Redesigning a minibinder against a GRAM domain-containing protein

The starting design is a three-helix minibinder of 74 residues, which meets its target mainly through the first and third helices. That target is a GRAM domain-containing protein from Clupeocephala fish, possibly just one domain of it.

Target: MCKYITLLPCDWLRNSKQPPVPTYKQRLEDFKKLFKELPETERLLVDYPCALQRDILLQGRIYLSVNWVCFYSNVFRGTKITLTLKNITNMTREKTARFIPNAIQICTSTDKFFFTSFSAREKSYREFSRMWENTLLGKVRPCFTHLLLPATAHCPNRYSTRVYVQH

Starting binder: MTLEEFKERMIKNLLYTLDLMGVDPNSPAGREIMREGRKTYDRILSDPGITDEEIEKLMYELQEEVFRILEEAQ

Here is the predicted structure of the unmutated complex.
Amino acid sequence: MCKYITLLPCDWLRNSKQPPVPTYKQRLEDFKKLFKELPETERLLVDYPCALQRDILLQGRIYLSVNWVCFYSNVFRGTKITLTLKNITNMTREKTARFIPNAIQICTSTDKFFFTSFSAREKSYREFSRMWENTLLGKVRPCFTHLLLPATAHCPNRYSTRVYVQH
Amino acid sequence: MTLEEFKERMIKNLLYTLDLMGVDPNSPAGREIMREGRKTYDRILSDPGITDEEIEKLMYELQEEVFRILEEAQ
Repeated sequence: MCKYITLLPCDWLRNSKQPPVPTYKQRLEDFKKLFKELPETERLLVDYPCALQRDILLQGRIYLSVNWVCFYSNVFRGTKITLTLKNITNMTREKTARFIPNAIQICTSTDKFFFTSFSAREKSYREFSRMWENTLLGKVRPCFTHLLLPATAHCPNRYSTRVYVQH
Repeated sequence: MTLEEFKERMIKNLLYTLDLMGVDPNSPAGREIMREGRKTYDRILSDPGITDEEIEKLMYELQEEVFRILEEAQ
């Protein structure tokens, strides 16, 4: 009633009843503003709301770029994490209280980061782990090669040979 | 698997990539990306002697073009 009216500034709420989906360009610009220490050529892939578990739960956003996993939270004085994919030593699916599968732990040689509150944790894990695996294989070329091209072992137009050898 | 079935798989992978990045494949940028992707895939599939190095080069070029299109889109 009164509380409802004061919480609904007329034009603002009416205009925001269907918030616009941010474009890739807008998300990339926000990413670059947050993480200026990264190379200017770094390209954002995906980003998700999530939380970082520390002494308290730090609500924020995790970013996957070609070579980095980054996190920002504006809680209190702000928290930034920047990890190169090549320095990640472990990435595991995790559960929070009551066995809710909404978390991912990411480890380096010196640190562990427990990210939680993923709305689609399995999708996020697959994307992060695929990019991490690409980095571990030492590919010179960027991360999307495996996503853009199905396994060439079955390409029917290639000369010779069954690439299947033994199992 | 036929060449057409294999090409369909490559196109589905590109559509999956656009979905990951939050790009509507029917937007002007999405349509341009799909067109560039089809050109790249046709180039790969039309050359039975193509090497893995050449495929990687073409896929890297496609990836750079995808990012360029997305960075210019509004």

The binder's first helix reaches from the target's Pro150 to Glu127. Its third helix runs past the target's Leu148 and Phe144 toward Tyr24, forming salt bridges with Arg158 and Arg43. None of these binders has been made or assayed, so every structure and outcome is computed. Each round makes replacements in the incumbent, the best binder so far, and is judged against it.

Round 1. What happens with methionine 10 to phenylalanine, tyrosine 16 to aspartate and phenylalanine 67 to glutamate?

Prediction: binding is much weaker. The variant cannot be placed reliably on the target. Phe67 normally sits among the target's Tyr24, Arg43, Leu45 and Phe144, and a charge in that largely nonpolar site is a plausible culprit, though the other replacements may contribute.

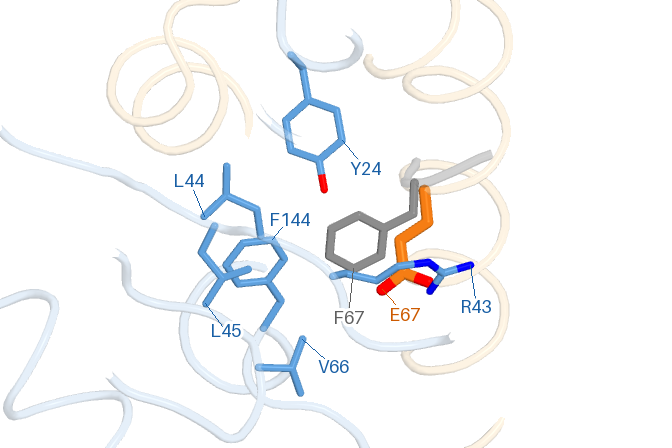
Phenylalanine 67 to glutamate, overlaid on the incumbent's pose near Tyr24, Arg43, Leu45 and Phe144, with the old side chain gray, the new one orange and target residues blue. Throughout, dashed lines are the polar contacts of just the one model drawn; only those that persist from model to model count as bonds in the text.

Round 2. How about tyrosine 16 to methionine with leucine 20 to valine?

Prediction: affinity is lower, and the binding position is uncertain. In the incumbent, Leu20 rests against the target's Lys123 and Glu127, which the shorter valine may struggle to reach. Tyr16 only grazes the target, so contacts say little about its part.

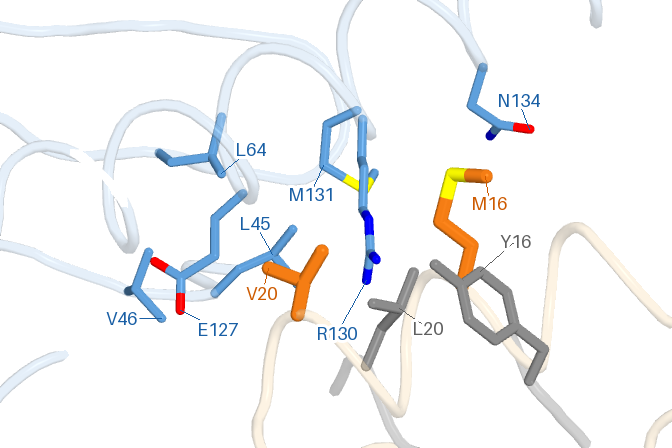
Leucine 20 to valine and tyrosine 16 to methionine, near the target's Leu45, Val46, Glu127 and Arg130.

Round 3. What do phenylalanine 67 to threonine and glutamate 71 to arginine do?

Prediction: this is a far weaker binder, with no dependable pose. Threonine probably fills little of the space left by the ring. Meanwhile, Glu71's salt bridge with the target's Arg43 is traded for a likely clash of positive charges.

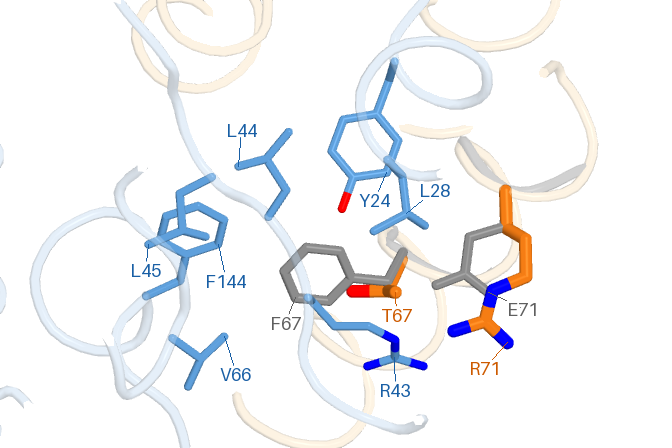
Phenylalanine 67 to threonine and glutamate 71 to arginine, overlaid on the incumbent's pose near the target's Tyr24, Leu28, Arg43 and Phe144.

Round 4. What about isoleucine 44 to leucine, leucine 62 to isoleucine and glutamate 71 to arginine?

Prediction: affinity decreases, and the placement is unresolved. The first two replacements are conservative and fall where the binder has little or no target contact. That points to the charge reversal beside the target's Arg43, without isolating it.

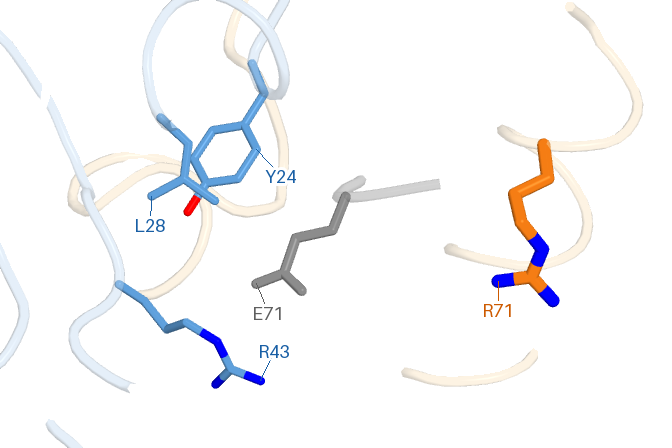
Glutamate 71 to arginine, beside the target's Tyr24, Leu28 and Arg43.

Round 5. What follows from leucine 3 to isoleucine and glutamate 71 to isoleucine?

Prediction: binding is about the same, so the incumbent stays. Ile3 keeps contact with the target's Pro156. Ile71 gives up the salt bridge but leans on the target's Tyr24, Lys25 and Leu28, so nonpolar contact may compensate for the lost charge.

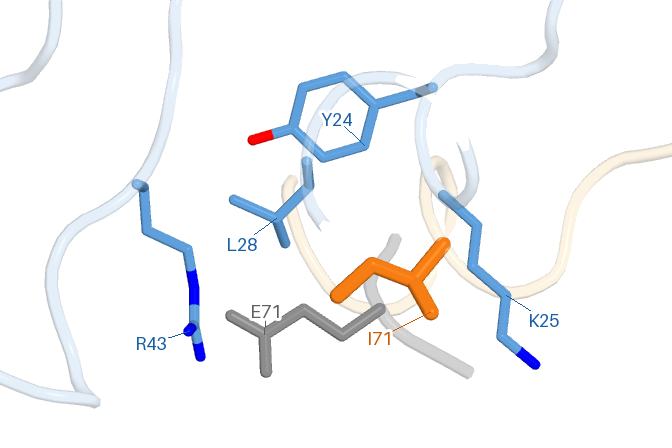
Glutamate 71 to isoleucine, among the target's Tyr24, Lys25, Leu28 and Arg43.

Round 6. How does the binder fare with methionine 10 to serine and methionine 59 to alanine?

Prediction: binding is stronger, and this becomes the incumbent. Both methionines lay against the target's Leu148 to Pro150 stretch. Ser10 now just brushes it, while Ala59 meets the target's Thr145, and the binder's Gln63 gains a hydrogen bond to the backbone of the target's Pro142. Smaller side chains may let this stretch settle more comfortably, although neither replacement is tested alone.

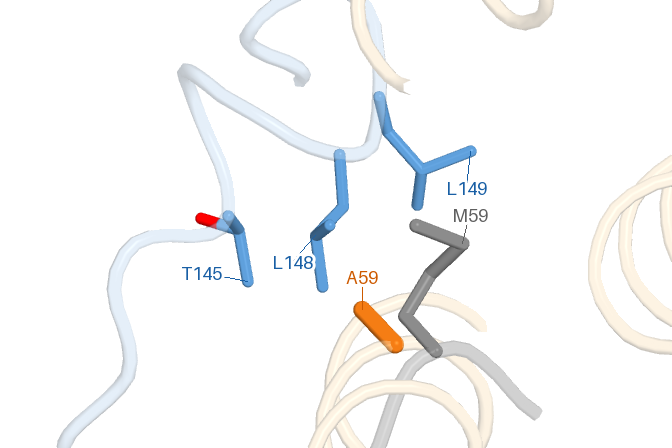
Methionine 59 to alanine, near the target's Thr145, Leu148 and Leu149.

Round 7. What comes of proline 48 to aspartate and leucine 70 to isoleucine?

Prediction: affinity increases, and both replacements carry forward. Loop residue 48, which by now has no steady partner, comes just within reach of the target's Arg158, where a negative charge could help. Ile70 has less contact with the target's Tyr24 than leucine did. The whole pose also shifts, bringing the binder's Tyr16 against the target's Arg130, and its Leu20 against the target's Leu45 and Val46. The gain may lie in that rearrangement.

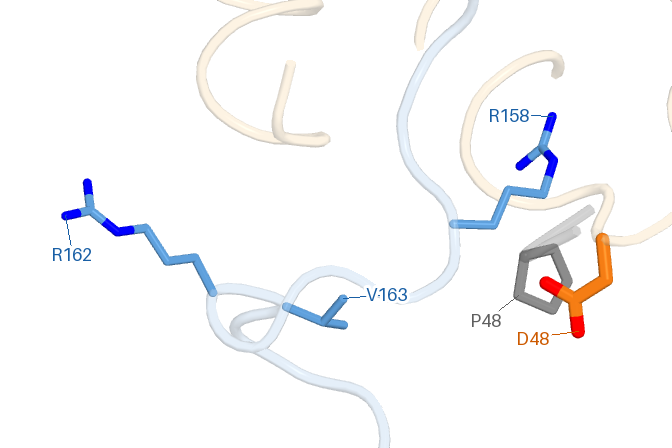
Proline 48 to aspartate, near the target's Arg158, Arg162 and Val163.

Round 8. What about serine 10 to leucine, tyrosine 16 to glutamine and alanine 59 to tryptophan?

Prediction: binding is far weaker, and no trustworthy pose emerges. Bulk returns at positions 10 and 59, possibly crowding the target around Leu149. Position 16 also loses the ring that lay against the target's Arg130.

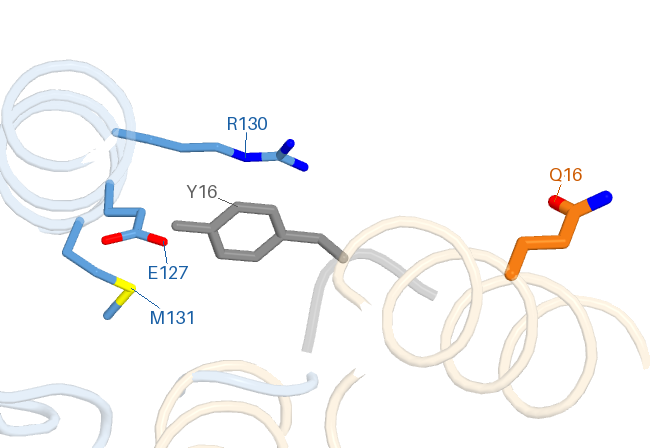
Tyrosine 16 to glutamine, overlaid on the incumbent's pose near the target's Glu127, Arg130 and Met131.

Round 9. And tyrosine 16 to aspartate with glutamate 71 to arginine?

Prediction: affinity falls sharply, leaving the arrangement in doubt. Aspartate might seem a match for the target's Arg130, but it lacks tyrosine's broad face and would sit near the target's Glu127. Arg71 again risks repelling the target's Arg43.

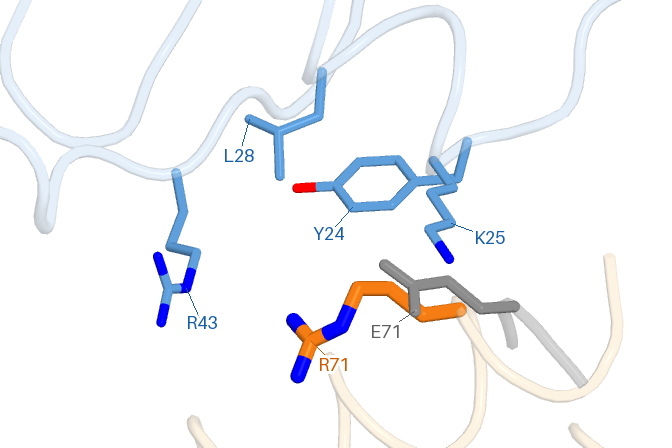
Glutamate 71 to arginine, near the target's Tyr24, Lys25, Leu28 and Arg43.

Round 10. What is the effect of threonine 2 to serine and phenylalanine 67 to glutamate?

Prediction: the variant is expected to be a much weaker binder, and it finds no convincing position. Thr2 has no lasting target contact, so the likely cause is losing Phe67 from among the target's Tyr24, Arg43, Leu45 and Leu147. Even a neighboring arginine does not seem to make glutamate welcome.

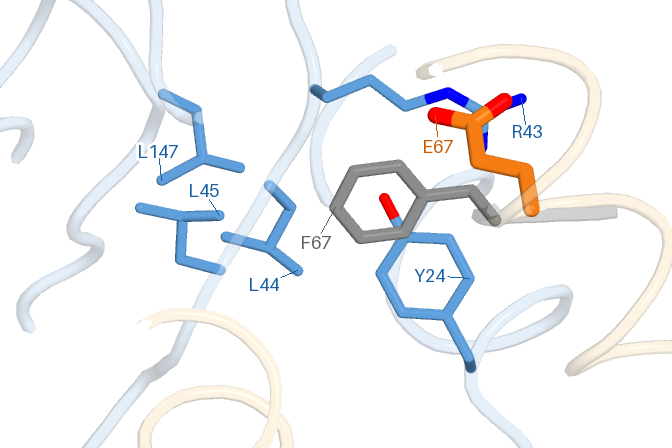
Phenylalanine 67 to glutamate, overlaid on the incumbent's pose near the target's Tyr24, Arg43, Leu45 and Leu147.

Round 11. What do leucine 3 to methionine, aspartate 47 to histidine and glutamate 64 to glutamine bring?

Prediction: binding is weaker. Positions 3 and 47 lose glancing contacts with the target's Pro156 and Arg158, respectively. Neutral Gln64 cannot keep the salt bridge to the target's Arg43, which looks like the larger loss.

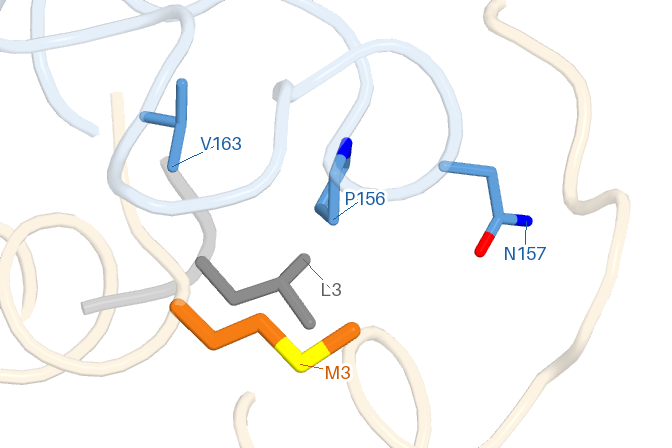
Leucine 3 to methionine, near the target's Pro156, Asn157 and Val163.

Round 12. How about leucine 3 to proline, glutamine 63 to leucine and isoleucine 70 to leucine?

Prediction: affinity is higher, making this the new incumbent. Gln63 only skimmed the target, whereas Leu63 nestles against its Phe144 and Leu148, plausibly a better match for those oily side chains. The restored Leu70 rests on the target's Tyr24 again, and Pro3 makes no steady contact. The binder's Asn13 and Thr17 also gain hydrogen bonds to the target's backbone at His146 and Leu147, respectively. The credit cannot be divided among the replacements.

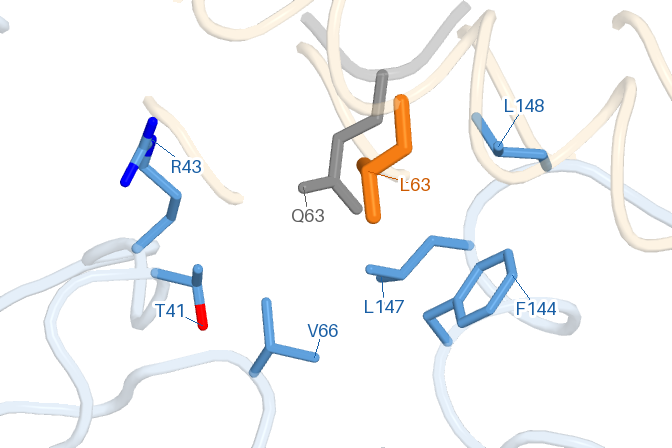
Glutamine 63 to leucine, near the target's Arg43, Phe144, Leu147 and Leu148.

Round 13. What happens with aspartate 48 to proline and tyrosine 60 to glutamate?

Prediction: binding is much weaker. Contacts do little to explain it, since neither residue at 48 holds the target and Glu60 still meets the target's Phe144. A charged group may simply be a poorer partner for that ring than tyrosine is.

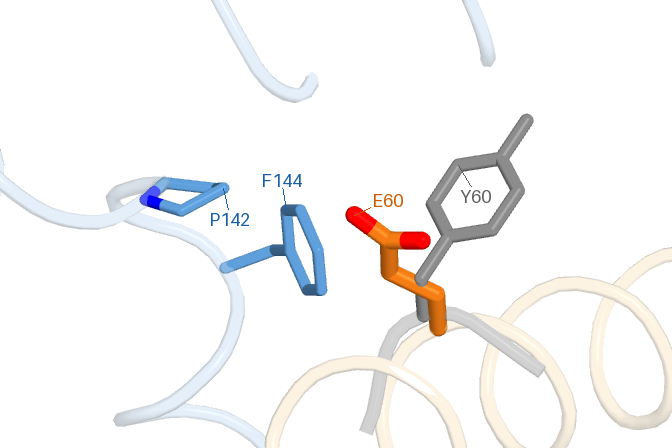
Tyrosine 60 to glutamate, beside the target's Pro142 and Phe144.

Round 14. What about asparagine 13 to phenylalanine and tyrosine 60 to arginine?

Prediction: affinity is far lower, and the pose cannot be pinned down. Asn13 hydrogen bonds to the target's backbone at His146 and Leu149, which a phenylalanine side chain cannot do. Position 60 again swaps its ring for a charge beside the target's Phe144.

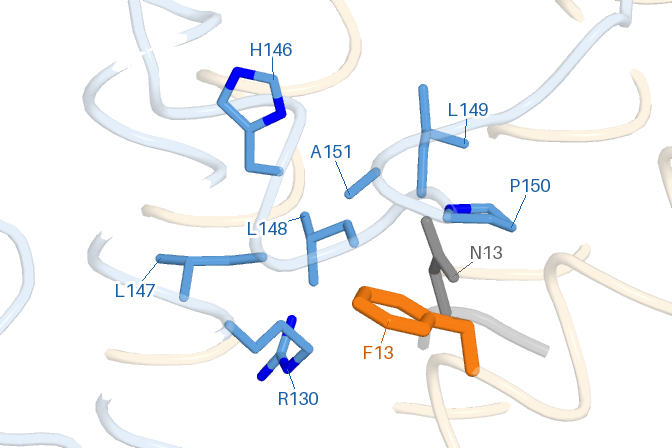
Asparagine 13 to phenylalanine, near the target's His146, Leu147, Leu148 and Leu149.

Round 15. What results from aspartate 48 to proline, glutamate 56 to tyrosine and tyrosine 60 to glutamate?

Prediction: this is a much weaker binder. Tyr56 moves from the target's Pro142 to its Arg141 and Leu149, and Glu60 forms a salt bridge with that arginine. These gains apparently fail to offset the costs, which include position 60's contact with the target's Phe144 and Asn13's bond to the target's His146.

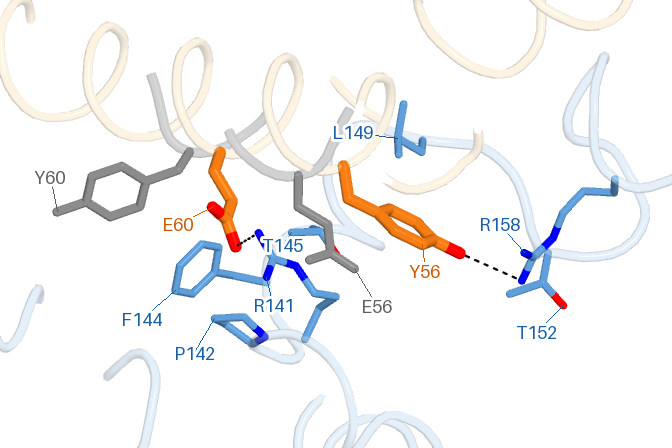
Glutamate 56 to tyrosine and tyrosine 60 to glutamate, near the target's Arg141, Pro142, Phe144 and Leu149.

Round 16. What do isoleucine 50 to methionine and leucine 70 to threonine do?

Prediction: affinity decreases steeply. Met50 loses a faint contact with the target's Arg158, while Thr70 still touches the target's Tyr24. Threonine offers less nonpolar surface than leucine or isoleucine, but the contacts do not account for so large a drop.

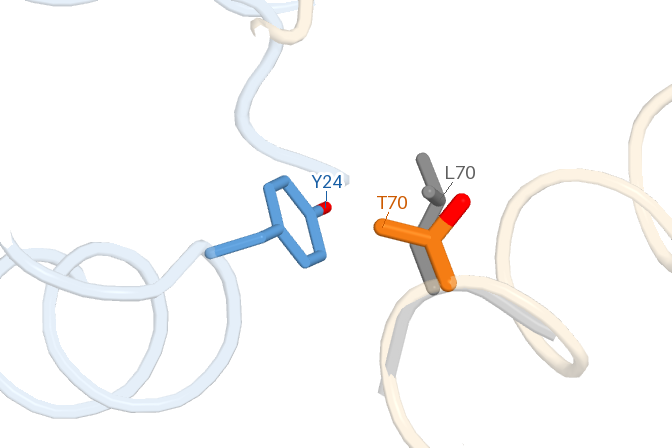
Leucine 70 to threonine, beside the target's Tyr24.

The best design overall comes from round 12, and its predicted binding is much stronger than the starting binder's. It carries Pro3, Ser10, Asp48, Ala59 and Leu63, and its interface is modelled with confidence.

Final binder: MTPEEFKERSIKNLLYTLDLMGVDPNSPAGREIMREGRKTYDRILSDDGITDEEIEKLAYELLEEVFRILEEAQ

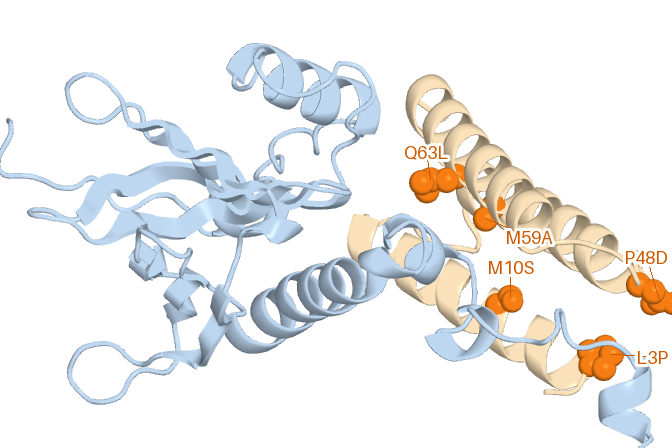
The final complex, with the target pale blue, the binder pale orange and side chains that differ from the start as orange spheres.

For this target, the predictions favor a nonpolar face along the binder's third helix: Phe67 against the target's Tyr24, Arg43 and Leu45, Leu63 against its Phe144 and Leu148, Tyr60 against its Phe144, and Leu70 against its Tyr24. On the first helix they favor Tyr16 beside the target's Arg130 and Leu20 beside its Leu45 and Val46. Along the target's His146 to Pro150 stretch, they favor small residues at binder positions 10 and 59, with Asn13, Thr17 and Tyr41 hydrogen bonding to the target's backbone.

Acidic side chains suit the target's arginines, with the binder's Glu64 and Glu71 facing Arg43 and its Asp52 facing Arg158, though isoleucine appears tolerable at 71. Asp48 also belongs to the favored design despite having no steady contact. The predictions argue against arginine at 71, a charge at 60 or 67, threonine at 67 or 70, a large ring at 13, and giving up tyrosine at 16. Because replacements always come in groups, each of these preferences remains an inference.